The target is the helicase C-terminal domain of human mitochondrial ATP-dependent RNA helicase SUPV3L1: VLDHALESLDNLRPGDCIVCFSKNDIYSVSRQIEIRGLESAVIYGSLPPGTKLAQAKKFNDPNDPCKILVATDAIGMGLNLSIRRIIFYSLIKPSINEKGERELEPITTSQALQIAGRAGRFSSRFKEGEVTTMNHEDLSLLKEILKRPVDPIRAAGLHPTAEQIE

The starting design is a 79-residue minibinder: SNGLPPAERRTQLRRDIRATKRVLRALLARAIAHEARDRANGGRSPPEEEAIARADLARFDALLERLLILKAELDEVNQ

A model of the two together, with the target as the first chain:
Amino acid sequence: VLDHALESLDNLRPGDCIVCFSKNDIYSVSRQIEIRGLESAVIYGSLPPGTKLAQAKKFNDPNDPCKILVATDAIGMGLNLSIRRIIFYSLIKPSINEKGERELEPITTSQALQIAGRAGRFSSRFKEGEVTTMNHEDLSLLKEILKRPVDPIRAAGLHPTAEQIE
Amino acid sequence: SNGLPPAERRTQLRRDIRATKRVLRALLARAIAHEARDRANGGRSPPEEEAIARADLARFDALLERLLILKAELDEVNQ
């Protein structure tokens, strides 16, 4: 995990992927990228497969002006994506509790690791994941989330401390 | 449509893209307002408001997909 949050969309670089947990956020972020004169590809789970593939192809093509990806946590559903840096737009995800009520909750360590692992995944030249957050106040929480052991191994007491998961 | 000369097709696609973006912005503003009211009500919005929000979400999904398709078609015409 990087020591600095992105803080501004002006700091985006080719190969960046901004991960959102709602389609409203995907469009809002994509619009803000466009206002800055940049182009982004968009991928979310309910897109038709052909549309997802076309968006992935544009993002992966070094000659295409679409240098930024804006996606849900469903990135990489059978797609090869050349992501250099993951940027968590938020660490809070909508969910349904056991009572069937809608609620907002932090992402789990398993979800965070799965998403973070998408950075650098498709090339031996890429470092294991440049990963950060959009907002500075989320960065320490992300680092904390990623240090926790993953259940059920956690429940079995295999790790005396959580800080070694990086 | 595909029946137009390339220059006219580009113009129509750009017009359709702009119109689609305008509706998406309006739906985003409605979604933000609904979310704020729902939070103020502790997640217990009236059933009528929830039905409208669900319809808005479905329309948002369809228009976002349409926007991506229109942009892909414009890219093809520009090749």

Two binder helices cover the site. Binder Leu24, Phe60 and Leu67 surround target Tyr27, while binder Leu64 and Leu68 meet a hydrophobic patch of target Val42, Tyr44 and Leu47. Around them lie the target's charged Lys23, Arg31, Glu34, Lys58 and Arg102. All structures and outcomes here come from computation, not experiment. Each step is compared with the working design, the best variant so far.

## Step 1: Position 25

Replacing binder Arg25 with Tyr leaves predicted affinity about the same. The ring still rests against target Arg31 and removes a repulsion between positive charges. However, the backbone of binder Lys21 loses its hydrogen bond to target Tyr27, which may cancel the benefit.

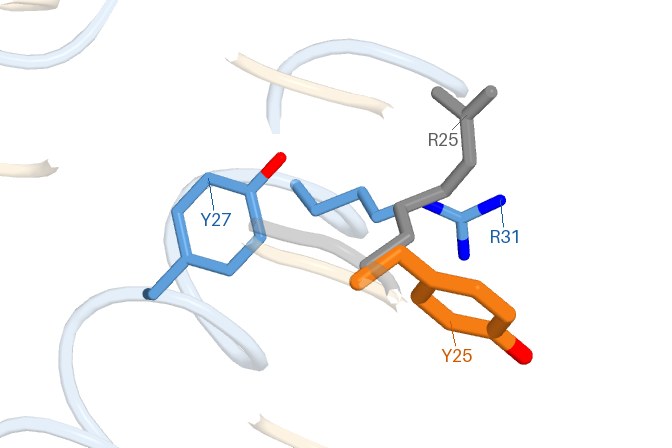
Arg25 to Tyr near target Tyr27 and Arg31, with the old side chain gray, the new one orange and target residues blue. Throughout, dashed lines are the polar contacts of just the one model drawn; only those that persist from model to model count as bonds in the text.

## Step 2: Position 24

Binder Leu24 to Tyr underperforms in silico. Leucine lies against target Tyr27, and the variant cannot be placed reliably. The larger, more polar ring may not fit there.

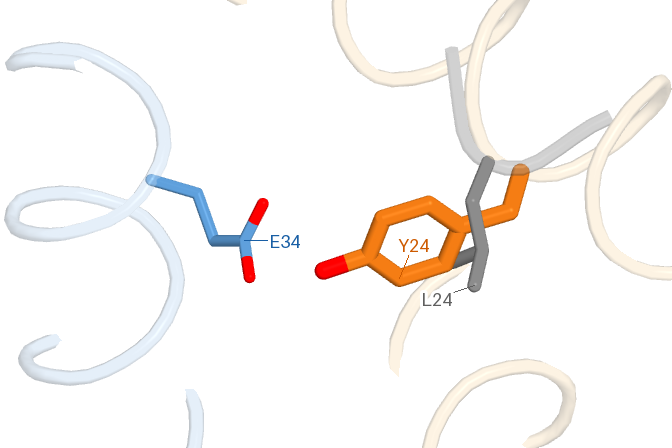
Leu24 to Tyr near target Glu34, with the old binder overlaid on the new pose.

## Step 3: Position 31

Binder Ala31 to Tyr ranks about level. Alanine grazes target Asn24, and tyrosine only brushes target Arg102. Binder Asp38 gains a salt bridge to that arginine, but packing is lost elsewhere. The starting design remains the working design.

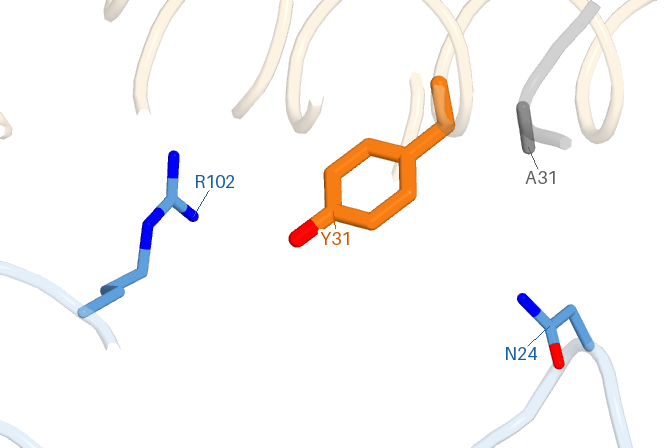
Ala31 to Tyr, with target Asn24 and Arg102.

## Step 4: Positions 25 and 38

With binder Arg25 to Asp and Asp38 to Tyr, both in the first helix, predicted affinity increases greatly. Asp25 turns the repulsion with target Arg31 into a salt bridge and hydrogen-bonds to target Tyr27. Position 38, previously without a steady partner, now lies against target Arg102 and hydrogen-bonds to its backbone. This step alone cannot apportion the credit, and both replacements enter the working design.

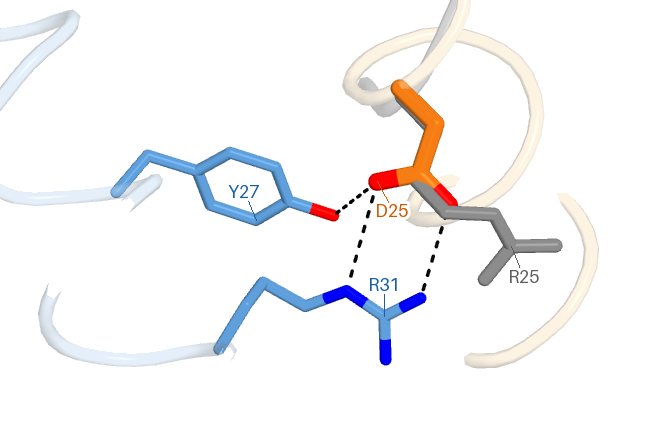
Arg25 to Asp, with target Tyr27 and Arg31.

## Step 5: Position 75

Binder Asp75 to Tyr, late in the second helix, makes little difference to the ranking. A salt bridge with target Lys58 gives way to packing against the same lysine, apparently an even trade.

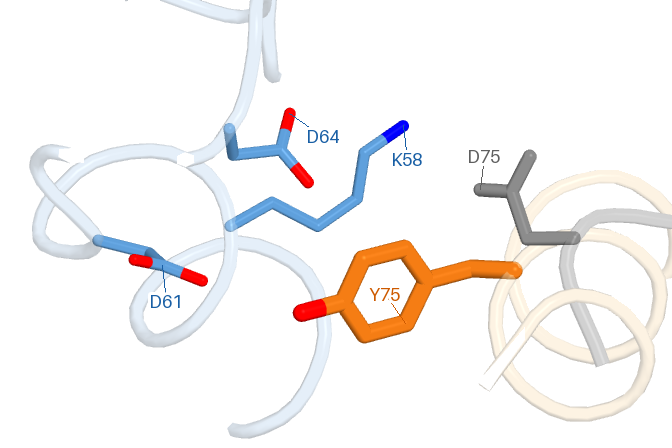
Asp75 to Tyr, with the target's Lys58, Asp61 and Asp64.

## Step 6: Position 25

Binder Asp25 to Ile is less likely to bind, by the model. Isoleucine touches target Arg31 but can form neither the salt bridge with it nor the hydrogen bond to target Tyr27. A new salt bridge from binder Lys71 to target Glu34 does not appear to compensate.

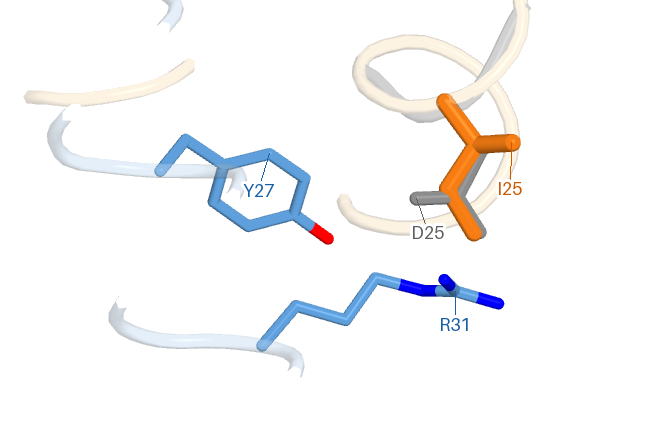
Asp25 to Ile, with target Tyr27 and Arg31.

## Step 7: Position 34

Predicted affinity holds steady with binder His34 to Trp. Histidine hydrogen-bonds to target Arg102, whereas tryptophan finds no lasting partner. Binder Glu50 also loses its salt bridge to that arginine, suggesting that this edge contributes little.

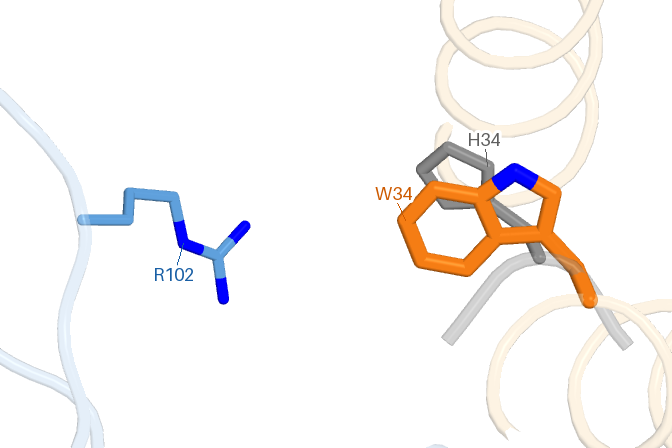
His34 to Trp, with target Arg102.

## Step 8: Positions 28 and 68

Together, binder Leu28 to Tyr and Leu68 to Met rank on a par with the working design. Both keep the leucines' contacts, with tyrosine adding a hydrogen bond to target Ser28 and methionine reaching target Gln55. Lost contacts elsewhere, or opposing effects of the pair, may hide any gain.

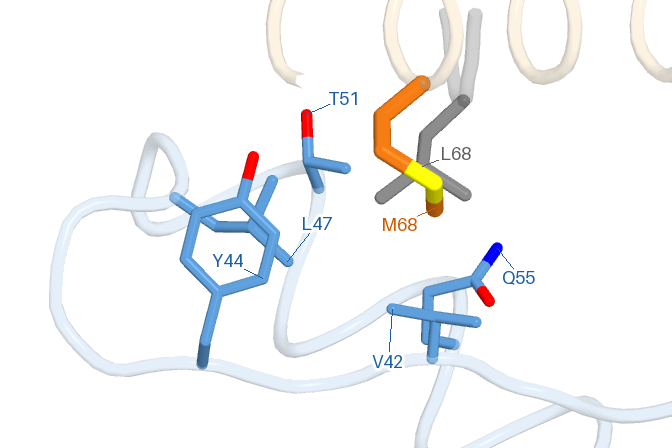
Leu68 to Met, with target Val42, Tyr44, Leu47, Thr51 and Gln55.

## Step 9: Position 67

The modelled interface is no better or worse after binder Leu67 to Phe. Either side chain sits against target Tyr27, so an aromatic ring seems to offer nothing beyond leucine's hydrophobic surface.

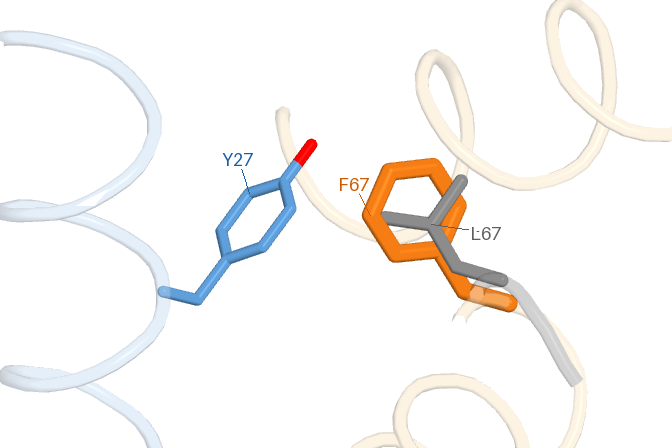
Leu67 to Phe, with target Tyr27.

## Step 10: Position 25

With binder Asp25 to Val, predicted affinity decreases. Like isoleucine, valine leans on target Arg31 but gives up the salt bridge and the hydrogen bond to target Tyr27. Both results suggest that nonpolar contact cannot stand in for the carboxylate.

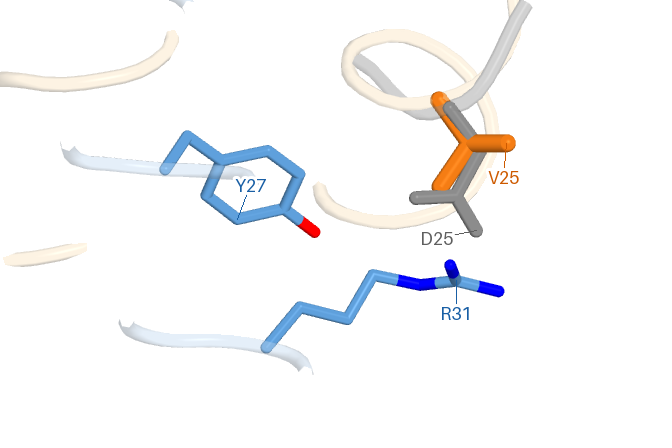
Asp25 to Val, with target Tyr27 and Arg31.

## Step 11: Position 38

Returning binder Tyr38 to Asp scarcely moves the ranking. Its packing and hydrogen bond with target Arg102 disappear at no evident cost. Since this variant differs from the start only by Asp25, that replacement appears to account for the gain in step 4. The working design keeps Tyr38.

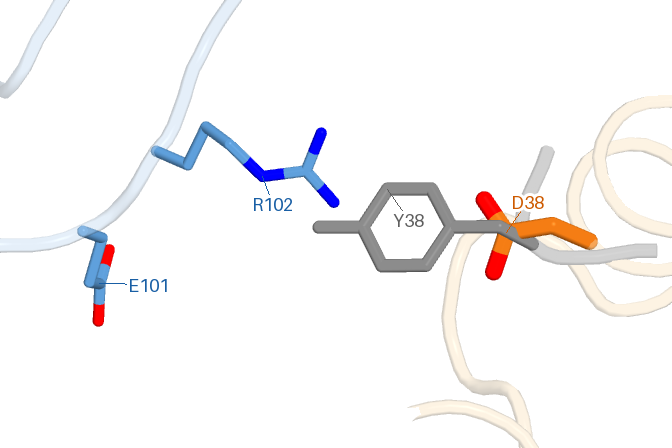
Tyr38 to Asp, with target Glu101 and Arg102.

## Step 12: Position 68

Binder Leu68 to Val slightly outperforms the working design in silico and is carried forward. Valine keeps contact with target Val42 and Leu47 and adds target Gln55, while binder Leu64 now meets target Lys23. The shorter side chain may let the second helix settle more snugly.

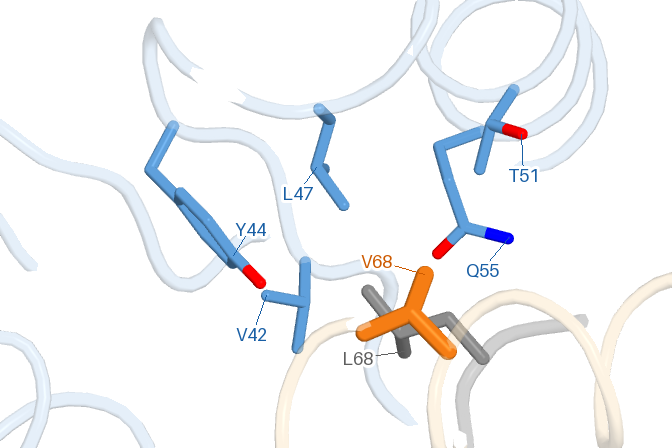
Leu68 to Val, with target Val42, Tyr44, Leu47, Thr51 and Gln55.

## Step 13: Position 12

Binder Gln12 to Glu is about as likely to bind, by the model. Neither residue steadily touches the target, so the added charge has no direct partner there.

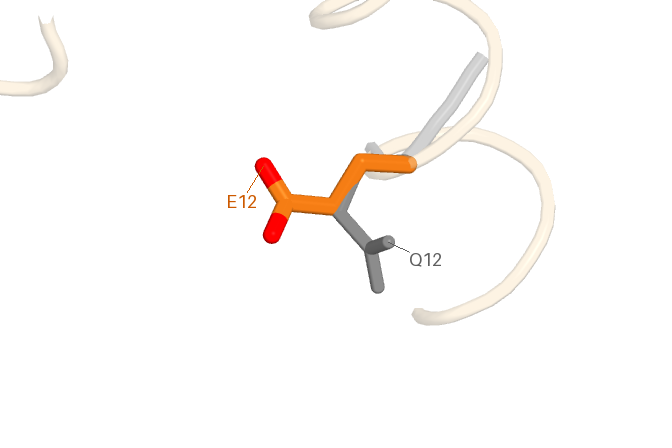
Gln12 to Glu, with no target residue close enough to draw.

## Step 14: Position 39

Changing binder Arg39 to Trp leaves the ranking much as it is. Arginine only skims target Leu104, whereas the broad ring lies against target Glu103 and Leu104. Extra contact along this edge again seems to count for little.

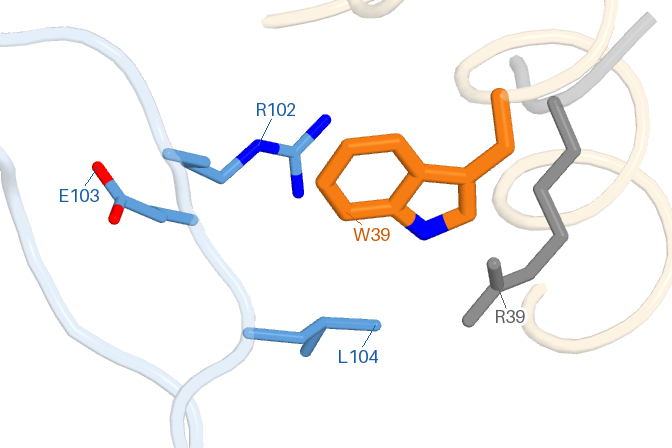
Arg39 to Trp, with target Arg102, Glu103 and Leu104.

## Step 15: Position 65

Predicted affinity is essentially unchanged by binder Glu65 to Tyr. The hydrogen bond to target Tyr44 comes from the binder's backbone and survives. The ring touches target Leu47 as well as Pro48, but binder Val68 loses contact with target Gln55, possibly offsetting this.

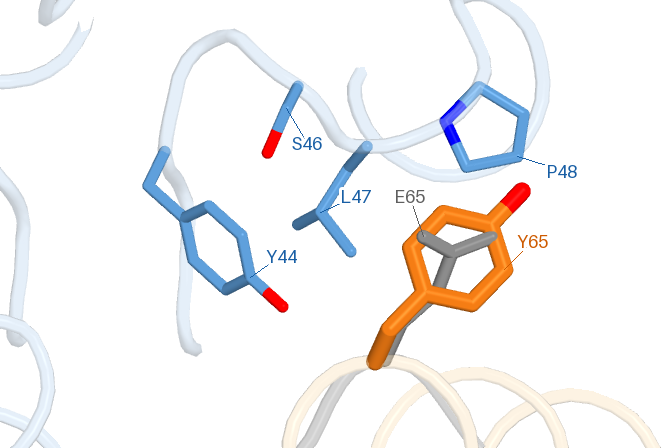
Glu65 to Tyr, with target Tyr44, Ser46, Leu47 and Pro48.

## Step 16: Positions 25 and 61

With binder Asp25 to Trp and Asp61 to Leu, the modelled interface deteriorates sharply. The aspartates form salt bridges with target Arg31 and Lys23, respectively, which neither hydrophobic newcomer can supply. No dependable pose emerges, and the damage cannot be assigned to either replacement alone.

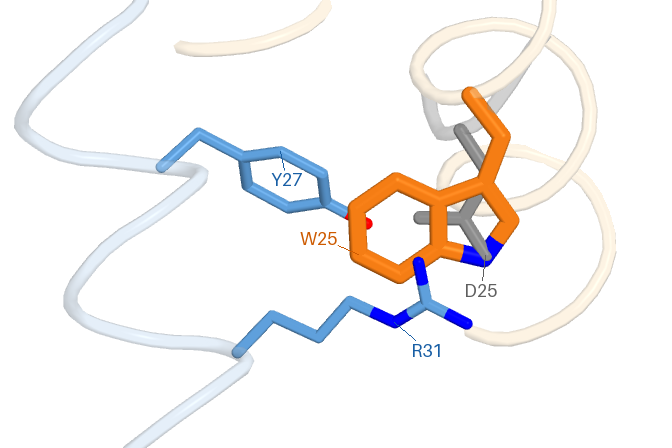
Asp25 to Trp, with target Tyr27 and Arg31.

## Step 17: Positions 38 and 68

Binder Tyr38 to Arg with Val68 to Ile roughly ties the working design. Arginine trades packing against target Arg102 for a repulsion, although binder Glu35 gains a salt bridge there. Isoleucine keeps valine's contacts and adds target Tyr44, consistent with a patch that tolerates several aliphatic shapes.

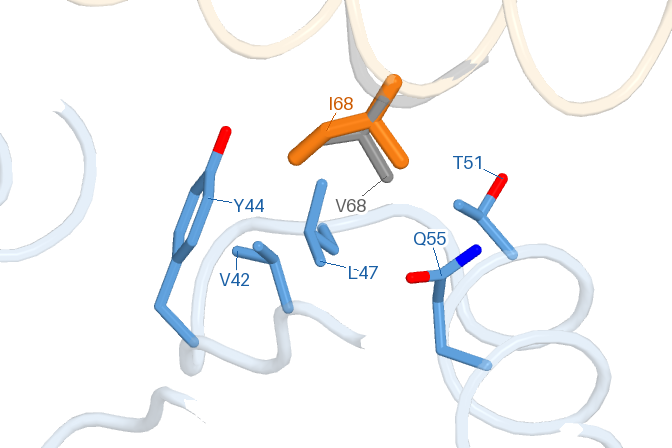
Val68 to Ile, with target Val42, Tyr44, Leu47, Thr51 and Gln55.

## Step 18: Position 57

Binder Leu57 to Gln, in the second helix, ranks better and is kept. Leucine hardly reaches target Asn24, whereas glutamine hydrogen-bonds to it. No other contact changes, so giving this polar residue a polar partner is the likely explanation.

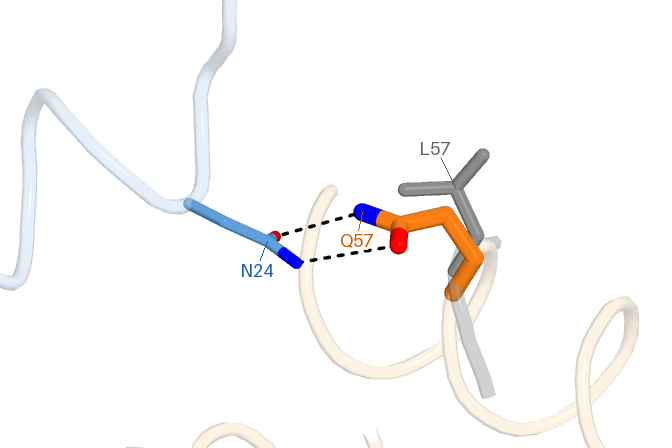
Leu57 to Gln, with target Asn24.

## What the predictions favor

The best design carries Asp25, Tyr38, Gln57 and Val68, has a confidently predicted interface and ranks far better than the start: SNGLPPAERRTQLRRDIRATKRVLDALLARAIAHEARYRANGGRSPPEEEAIARADQARFDALLERLVILKAELDEVNQ

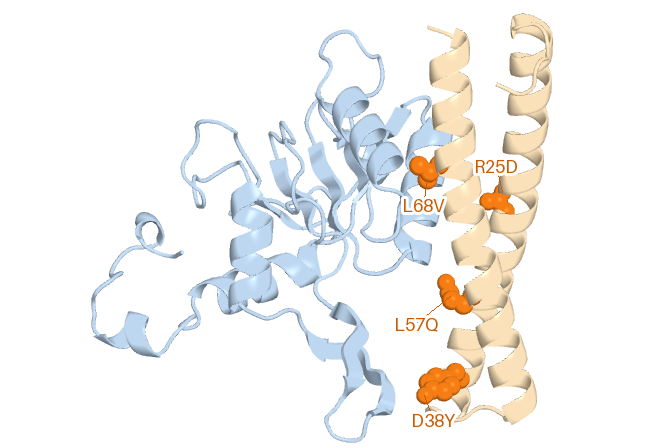
The final complex, with the target pale blue, the binder pale orange and side chains that differ from the start as orange spheres.

The predictions favor a hydrophobic center bordered by well-matched polar groups. Binder Leu24, Phe60, Leu64 and Leu67 enclose target Tyr27, with phenylalanine tolerated at binder position 67 but tyrosine disfavored at 24. Binder position 68 suits an aliphatic residue against target Val42 and Leu47, with valine slightly ahead of leucine.

The clearest preference is for aspartate at binder position 25, engaging target Arg31 and Tyr27, followed by glutamine at 57, facing target Asn24. Positive or hydrophobic side chains at binder position 25 are best avoided, as is making both 25 and 61 hydrophobic. Added bulk at the periphery, especially near target Arg102, brings little predicted benefit.